A lone tryptophan sat in the largely helical binding site of the target, a DUF2019 domain-containing protein from Bacteroidota. Every structure, gain, loss and tie described here was computed rather than measured.

Target: MKKIVDIETALKMFEDASITQVESTENGNYKVGNKNYEKVINAASFLKSQNSIESLFQLLDHQHKGPRLWSACYILHLDEKKAIKVLKEISKQAGIIGSTAEITLDEWKKGNLTFL

Starting nanobody: EVQLVESGGGLVQAGDSLRLSCTASGRIDGNPLHAWFRQAPGKEREFVSVINWPSGSADYADSVRGRFSISADSAKNTVYLQMNSLKPEDTAVYYCAVILMEKRDDSSSVIWRMHWGQGTQVTVSS

Modelled complex:
Amino acid sequence: MKKIVDIETALKMFEDASITQVESTENGNYKVGNKNYEKVINAASFLKSQNSIESLFQLLDHQHKGPRLWSACYILHLDEKKAIKVLKEISKQAGIIGSTAEITLDEWKKGNLTFL
Amino acid sequence: EVQLVESGGGLVQAGDSLRLSCTASGRIDGNPLHAWFRQAPGKEREFVSVINWPSGSADYADSVRGRFSISADSAKNTVYLQMNSLKPEDTAVYYCAVILMEKRDDSSSVIWRMHWGQGTQVTVSS
Repeated sequence: MKKIVDIETALKMFEDASITQVESTENGNYKVGNKNYEKVINAASFLKSQNSIESLFQLLDHQHKGPRLWSACYILHLDEKKAIKVLKEISKQAGIIGSTAEITLDEWKKGNLTFL
Repeated sequence: EVQLVESGGGLVQAGDSLRLSCTASGRIDGNPLHAWFRQAPGKEREFVSVINWPSGSADYADSVRGRFSISADSAKNTVYLQMNSLKPEDTAVYYCAVILMEKRDDSSSVIWRMHWGQGTQVTVSS
């Protein structure tokens, strides 16, 4: 049982769930992947409710691509240049996560994405 | 509401080829990624291949690179996996997956969803 009760807890949940979401998706464990993506959304929503979505900037240089990928998505509306740089680097990676970053960039360029 | 049906599996000899098909039905919003995963007995499920449907860009796991080829026919909502030079180690249940970045009506976040088919058995005898 985890409740999001403050900004620090939300950031930890975002980080941990991003790692798990990416790793499970790469292994085809879709139930774990989908569940953890919901945790990423819930953590981001809490941060927005606390006017603290910008705290995700600190995850853009995380050692794991999961927090980098998902934090960059929410940063697109705050600092487009920095978020695009992160997504482009991830899109160079082989496999499904790189392809996800590629699609995210393509949809952003078309004006089709809204994050928070 | 996306439904995926795989076909084309079977029993073949090492060195043979097989072509798997995956047909999607239901509504697909946004830019889909189509992927193949496989699960051998006693092993974890593993990534095989992915195609970005709009661009045609494809990628592969190292273990199948040069032997497998993924393609799509958007008119038929069908993705194919051409498997050449099959080895006993390729024996597995192969699953088709669709990965969507769905847009939400309520202006909230884009949702990432992975949808799966039932799987089709490929058995490669030595």

Numbering ran sequentially along each chain, without an antibody scheme. Initially, binder W112 lay against that tryptophan, target W70, while binder F37, V50 and I99 gathered around target I96. Each candidate was built on the reference, the best design up to that point.

With S57R, V110N and M114E in place, predicted binding was stronger than for the starting design. In CDR2, R57 formed a salt bridge with target E102. In CDR3, N110 traded contact with target F115 for hydrogen bonds to the T114 backbone, and binder E114 swapped a backbone bond to target N34 for a bond to T25. All three edits entered the reference, their contributions unresolved.

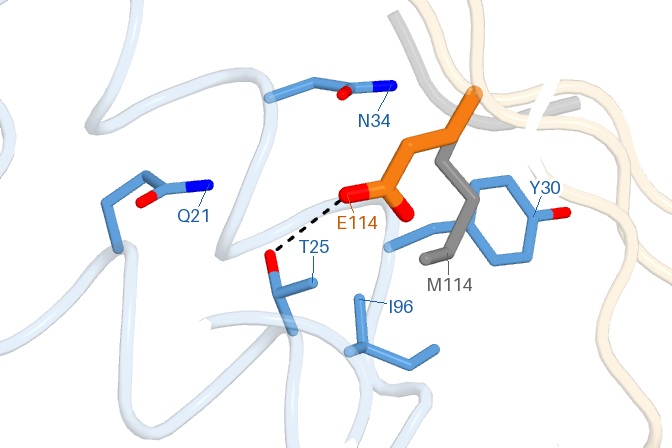
M114E is shown with the old side chain gray, the new one orange, and target residues including T25, Y30 and N34 blue. Dashes in these pictures mark polar contacts in a single prediction; the discussion ignores those that don't recur across predictions.

The N31T, R57S and I111E candidate was expected to bind about as well as the reference. Binder T31 kept the hydrogen bond to target E107, and binder E111 still met target Y37 and I41. The salt bridge to target E102 disappeared, suggesting it was dispensable.

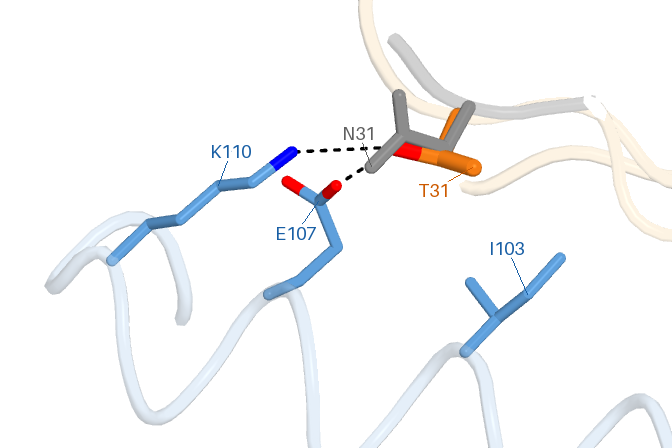
N31T is shown beside target I103, E107 and K110.

The prediction for N31Y, V50Y and N110L was a setback. Y31 lost hold of target I103 and E107, and Y50 left target S99. L110 stayed against target L113, but both bonds to T114 vanished, including one that leucine's nonpolar side chain could not supply.

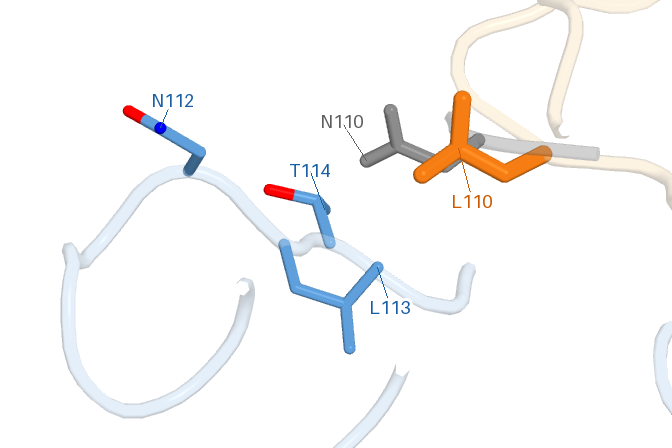
N110L is shown beside target N112, L113 and T114.

With N31A, L33A and M101L, modelled binding stayed near the reference. The alanines gave up a hydrogen bond to target E107 and most contact with S99, T100 and I103. Possibly in compensation, L101 reached target E107 and binder S55 bonded to target E102.

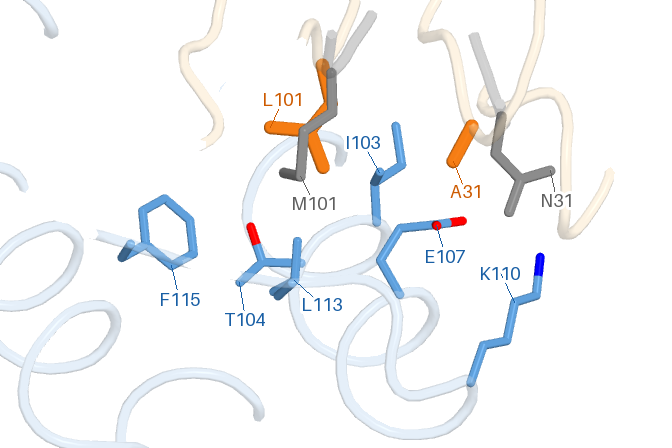
M101L and N31A appear with target I103, E107 and L113.

The N31K, S55Y, R57K and N110G candidate was predicted to bind less avidly than the reference. K57 preserved the salt bridge and Y55 bonded to target K110, but the bonds to target E107 and T114 were lost. Binder I111 and W112 also left target Y37, perhaps because the flexible glycine loosened CDR3.

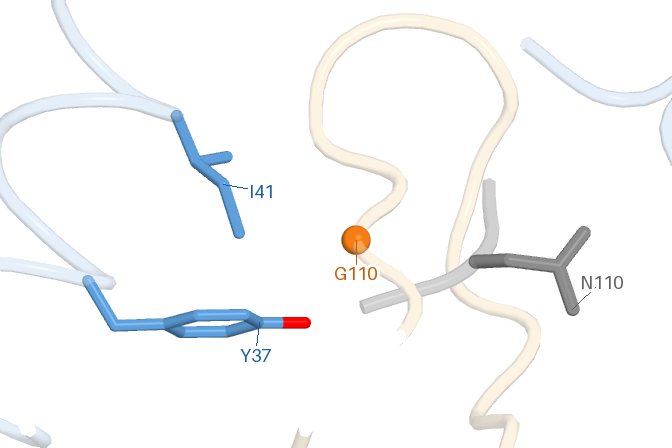
N110G appears with target Y37 and I41, the old binder overlaid on the new pose.

P32G and S108W amounted to a neutral change in the prediction. Binder position 32 only grazed target I103 either way. The large W108 reached target K48 and L116, while binder W112 lost target T100, and the added surface brought no evident benefit.

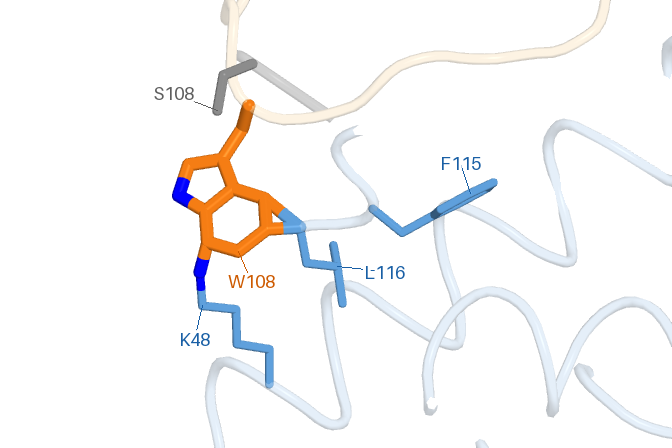
S108W appears with target K48, F115 and L116, the old binder overlaid on the new pose.

With D59E, R104W and E114D in place, computed binding was far weaker than for the reference. W104 gained contact with target I41, but the longer E59 lost its hydrogen bond to the target G95 backbone, and the shorter D114 lost its bond to target T25. Conserving charge had not conserved geometry.

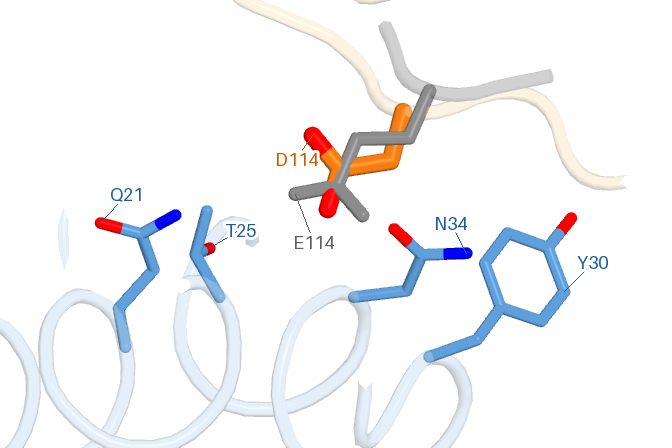
E114D is shown among target Q21, T25, Y30 and N34.

The R57S and I111Y candidate was expected to match the reference. The salt bridge to target E102 again went without apparent cost. Y111 kept target I41 but lost Y37, while binder S109 gained a hydrogen bond to the target L116 backbone.

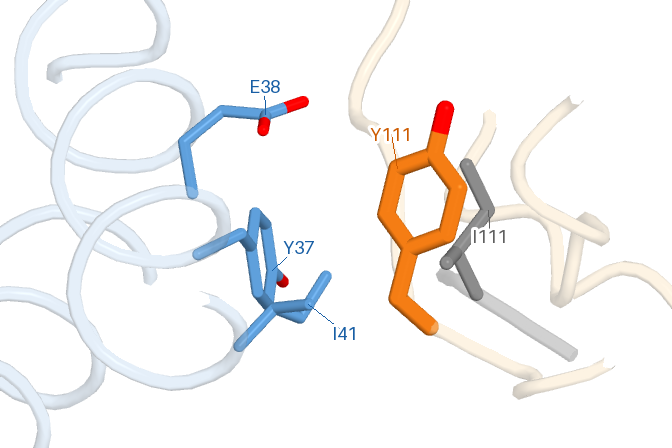
I111Y is shown beside target Y37, E38 and I41.

For A35R, R57D, S108L and E114I, the prediction was a large setback. The binder could not be placed reliably, so no contacts explained it. Arginine crowding target I96, aspartate repelling target E102 and isoleucine's inability to bond to target T25 were all plausible causes.

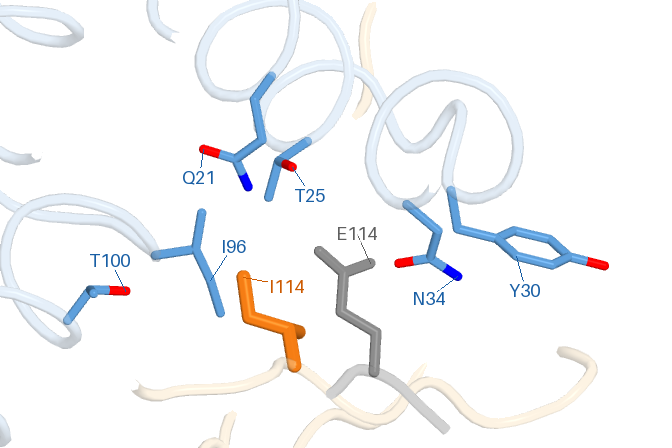
E114I appears with target T25, Y30 and N34.

With L33I and R57S, predicted binding was about the same as for the reference. I33 covered target S99, T100 and I103 just as leucine had, consistent with their similar size and hydrophobicity. S57 made no lasting contact.

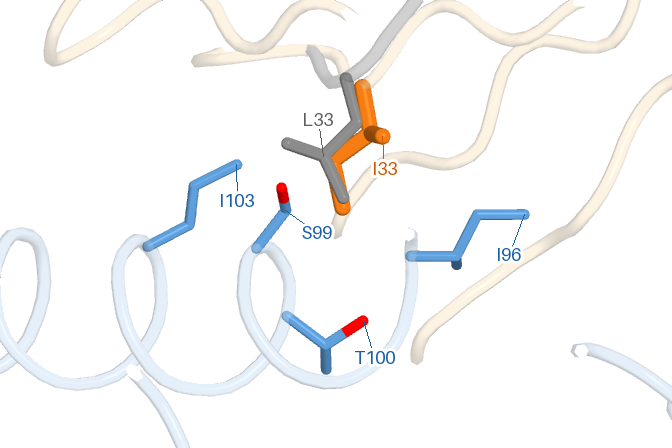
L33I is shown beside target I96, S99, T100 and I103.

The L33Y, D59N and S109R candidate was modelled to bind about as well as the reference. Y33 reached target I96 and hydrogen-bonded to T100, and R109 added target F115. Backbone bonds to target G95 and G28 were lost, possibly cancelling those gains.

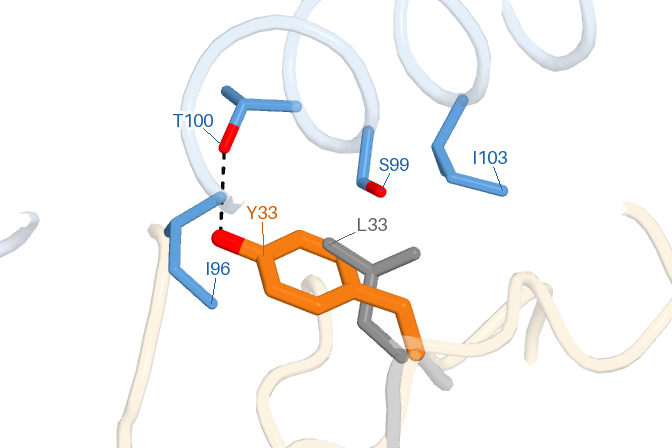
L33Y is shown beside target I96, S99, T100 and I103.

L33I with I99Y was a predicted improvement and became the reference. Y99 kept target I96 and extended to T25, while I33 lost target T100. Since L33I had appeared in a neutral candidate, the larger ring at binder position 99 was the likelier cause.

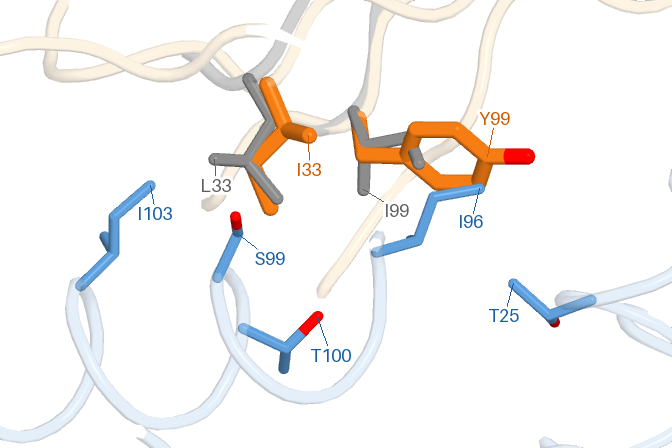
L33I and I99Y appear with target T25, I96, S99 and I103.

With A35H, R57T, S109L and I111Y, modelled binding fell far below the reference. T57 lost target S91 and E102, L109 lost target F115, and Y111 lost target I41. H35 still touched target I96, but binder Y99 shifted off target T25, hinting that histidine crowded this region.

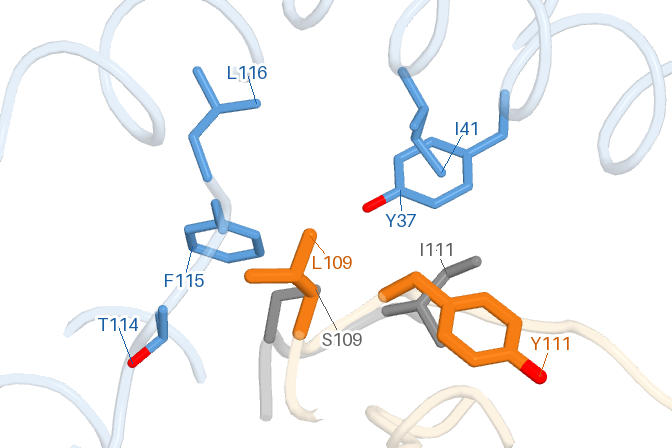
S109L and I111Y appear with target Y37, I41 and T114 to L116.

The I33F, D59W, K103N and I111R candidate was predicted to bind more avidly than the reference and replaced it. F33 exchanged target I103 for I96 and T100, and W59 spread across target Q93 and A94. R111 traded hydrophobic contacts for a salt bridge to target E38, while N103 had no stable partner. Broader aromatic coverage may have helped, though no edit was isolated.

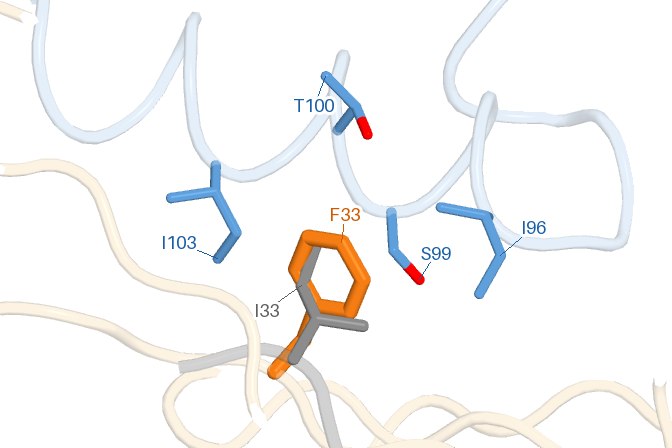
I33F is shown beside target I96, S99, T100 and I103.

M101L, S109A and E114N together gave a computed improvement and were carried forward. Each kept its target partners: E107, L113 and F115 for L101, L116 for A109, and a hydrogen bond to N34 for N114. The contacts did not explain the gain.

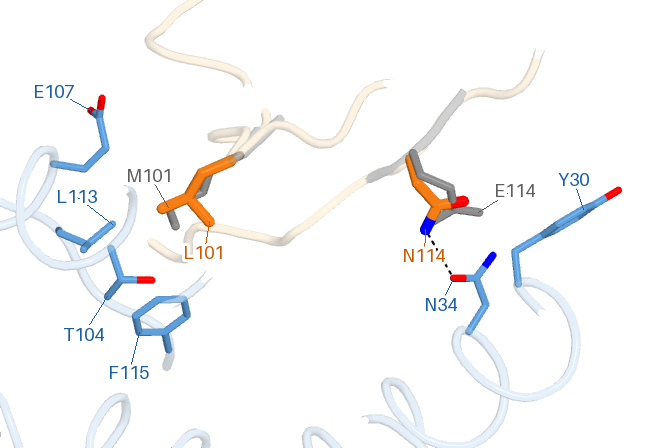
M101L and E114N appear with target N34, E107, L113 and F115.

With G30S, N31S, V50F and S55T in place, predicted binding was far weaker than for the reference. F50 pressed against target G95, I96 and S99, while binder F47 lost the first two, suggesting the rings competed for space. Hydrogen bonds to target S99, E102 and E107 also disappeared.

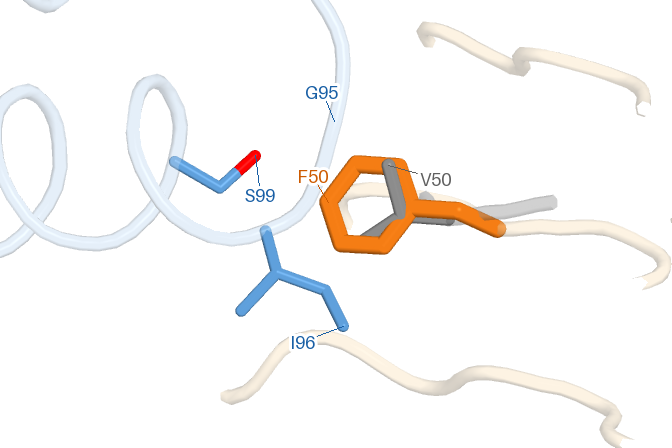
V50F is shown beside target G95, I96 and S99.

The S55Y and W112L candidate was expected to bind far less avidly than the reference. Binder W112 had spanned target Y37, W70, T100 and I103, whereas leucine reached only T100. Losing the broad ring probably mattered, although Y55 also forfeited the hydrogen bond to target E102.

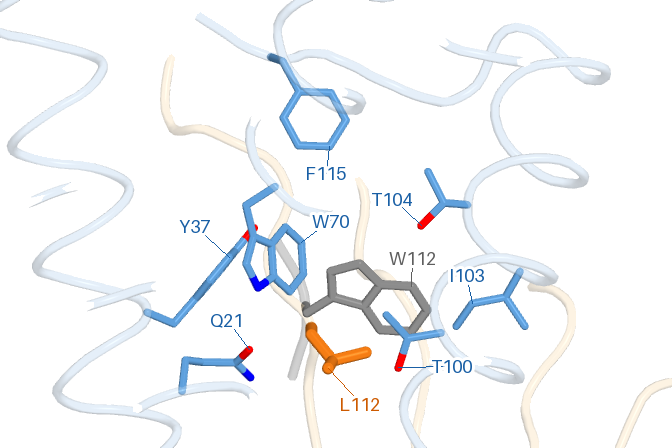
W112L is shown among target Y37, W70, T100 and I103.

For S55H, R57I and W59T, the predicted change was neutral. H55 and I57 gave up their polar links to target E102. T59 covered less than tryptophan but bonded to the target G95 backbone, and binder N31 and N52 gained target I103, perhaps offsetting the losses.

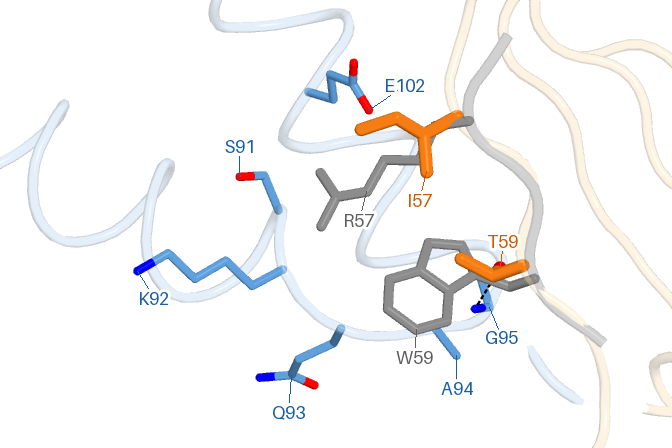
W59T and R57I appear with target S91 to G95 and E102.

The best design carried L33F, S57R, D59W, I99Y, M101L, K103N, S109A, V110N, I111R and M114N. It was predicted to bind far better than the start, with a confidently modelled interface.

Final nanobody: EVQLVESGGGLVQAGDSLRLSCTASGRIDGNPFHAWFRQAPGKEREFVSVINWPSGRAWYADSVRGRFSISADSAKNTVYLQMNSLKPEDTAVYYCAVYLLENRDDSSANRWRNHWGQGTQVTVSS

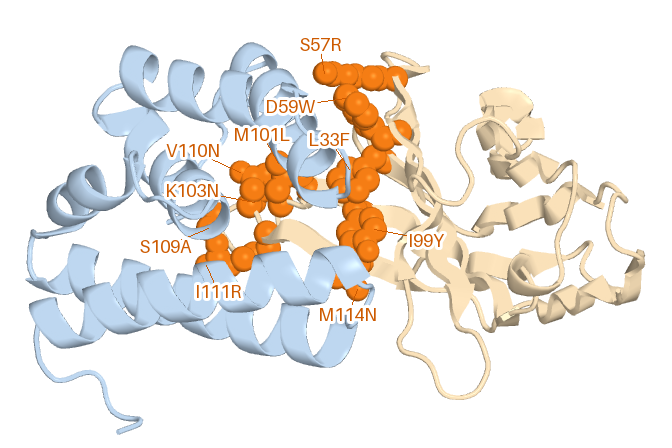
The whole final complex shows the target in pale blue, the binder in pale orange, and side chains changed from the start as orange spheres.

Overall, the predictions favored an aromatic core, with binder F33, F37, F47 and Y99 around target I96, and binder W112 spanning target Y37, W70, T100 and I103. Beside it, they favored well-placed polar groups: asparagine at binder position 110 for the target T114 backbone, and asparagine or glutamate at binder position 114 for target N34 or T25. Binder L101 and A109 supplied nonpolar contact with the target's C-terminal tail. Binder positions 33, 57, 59 and 111 accepted varied chemistry, and the salt bridge to target E102 appeared optional.

The predictions disfavored candidates with bulky residues at binder position 35, aromatics at 50, tyrosine at 55, leucine or glycine at 110, leucine at 112, or aspartate or isoleucine at 114. Each of these came with other edits, so the individual cautions remained inferences.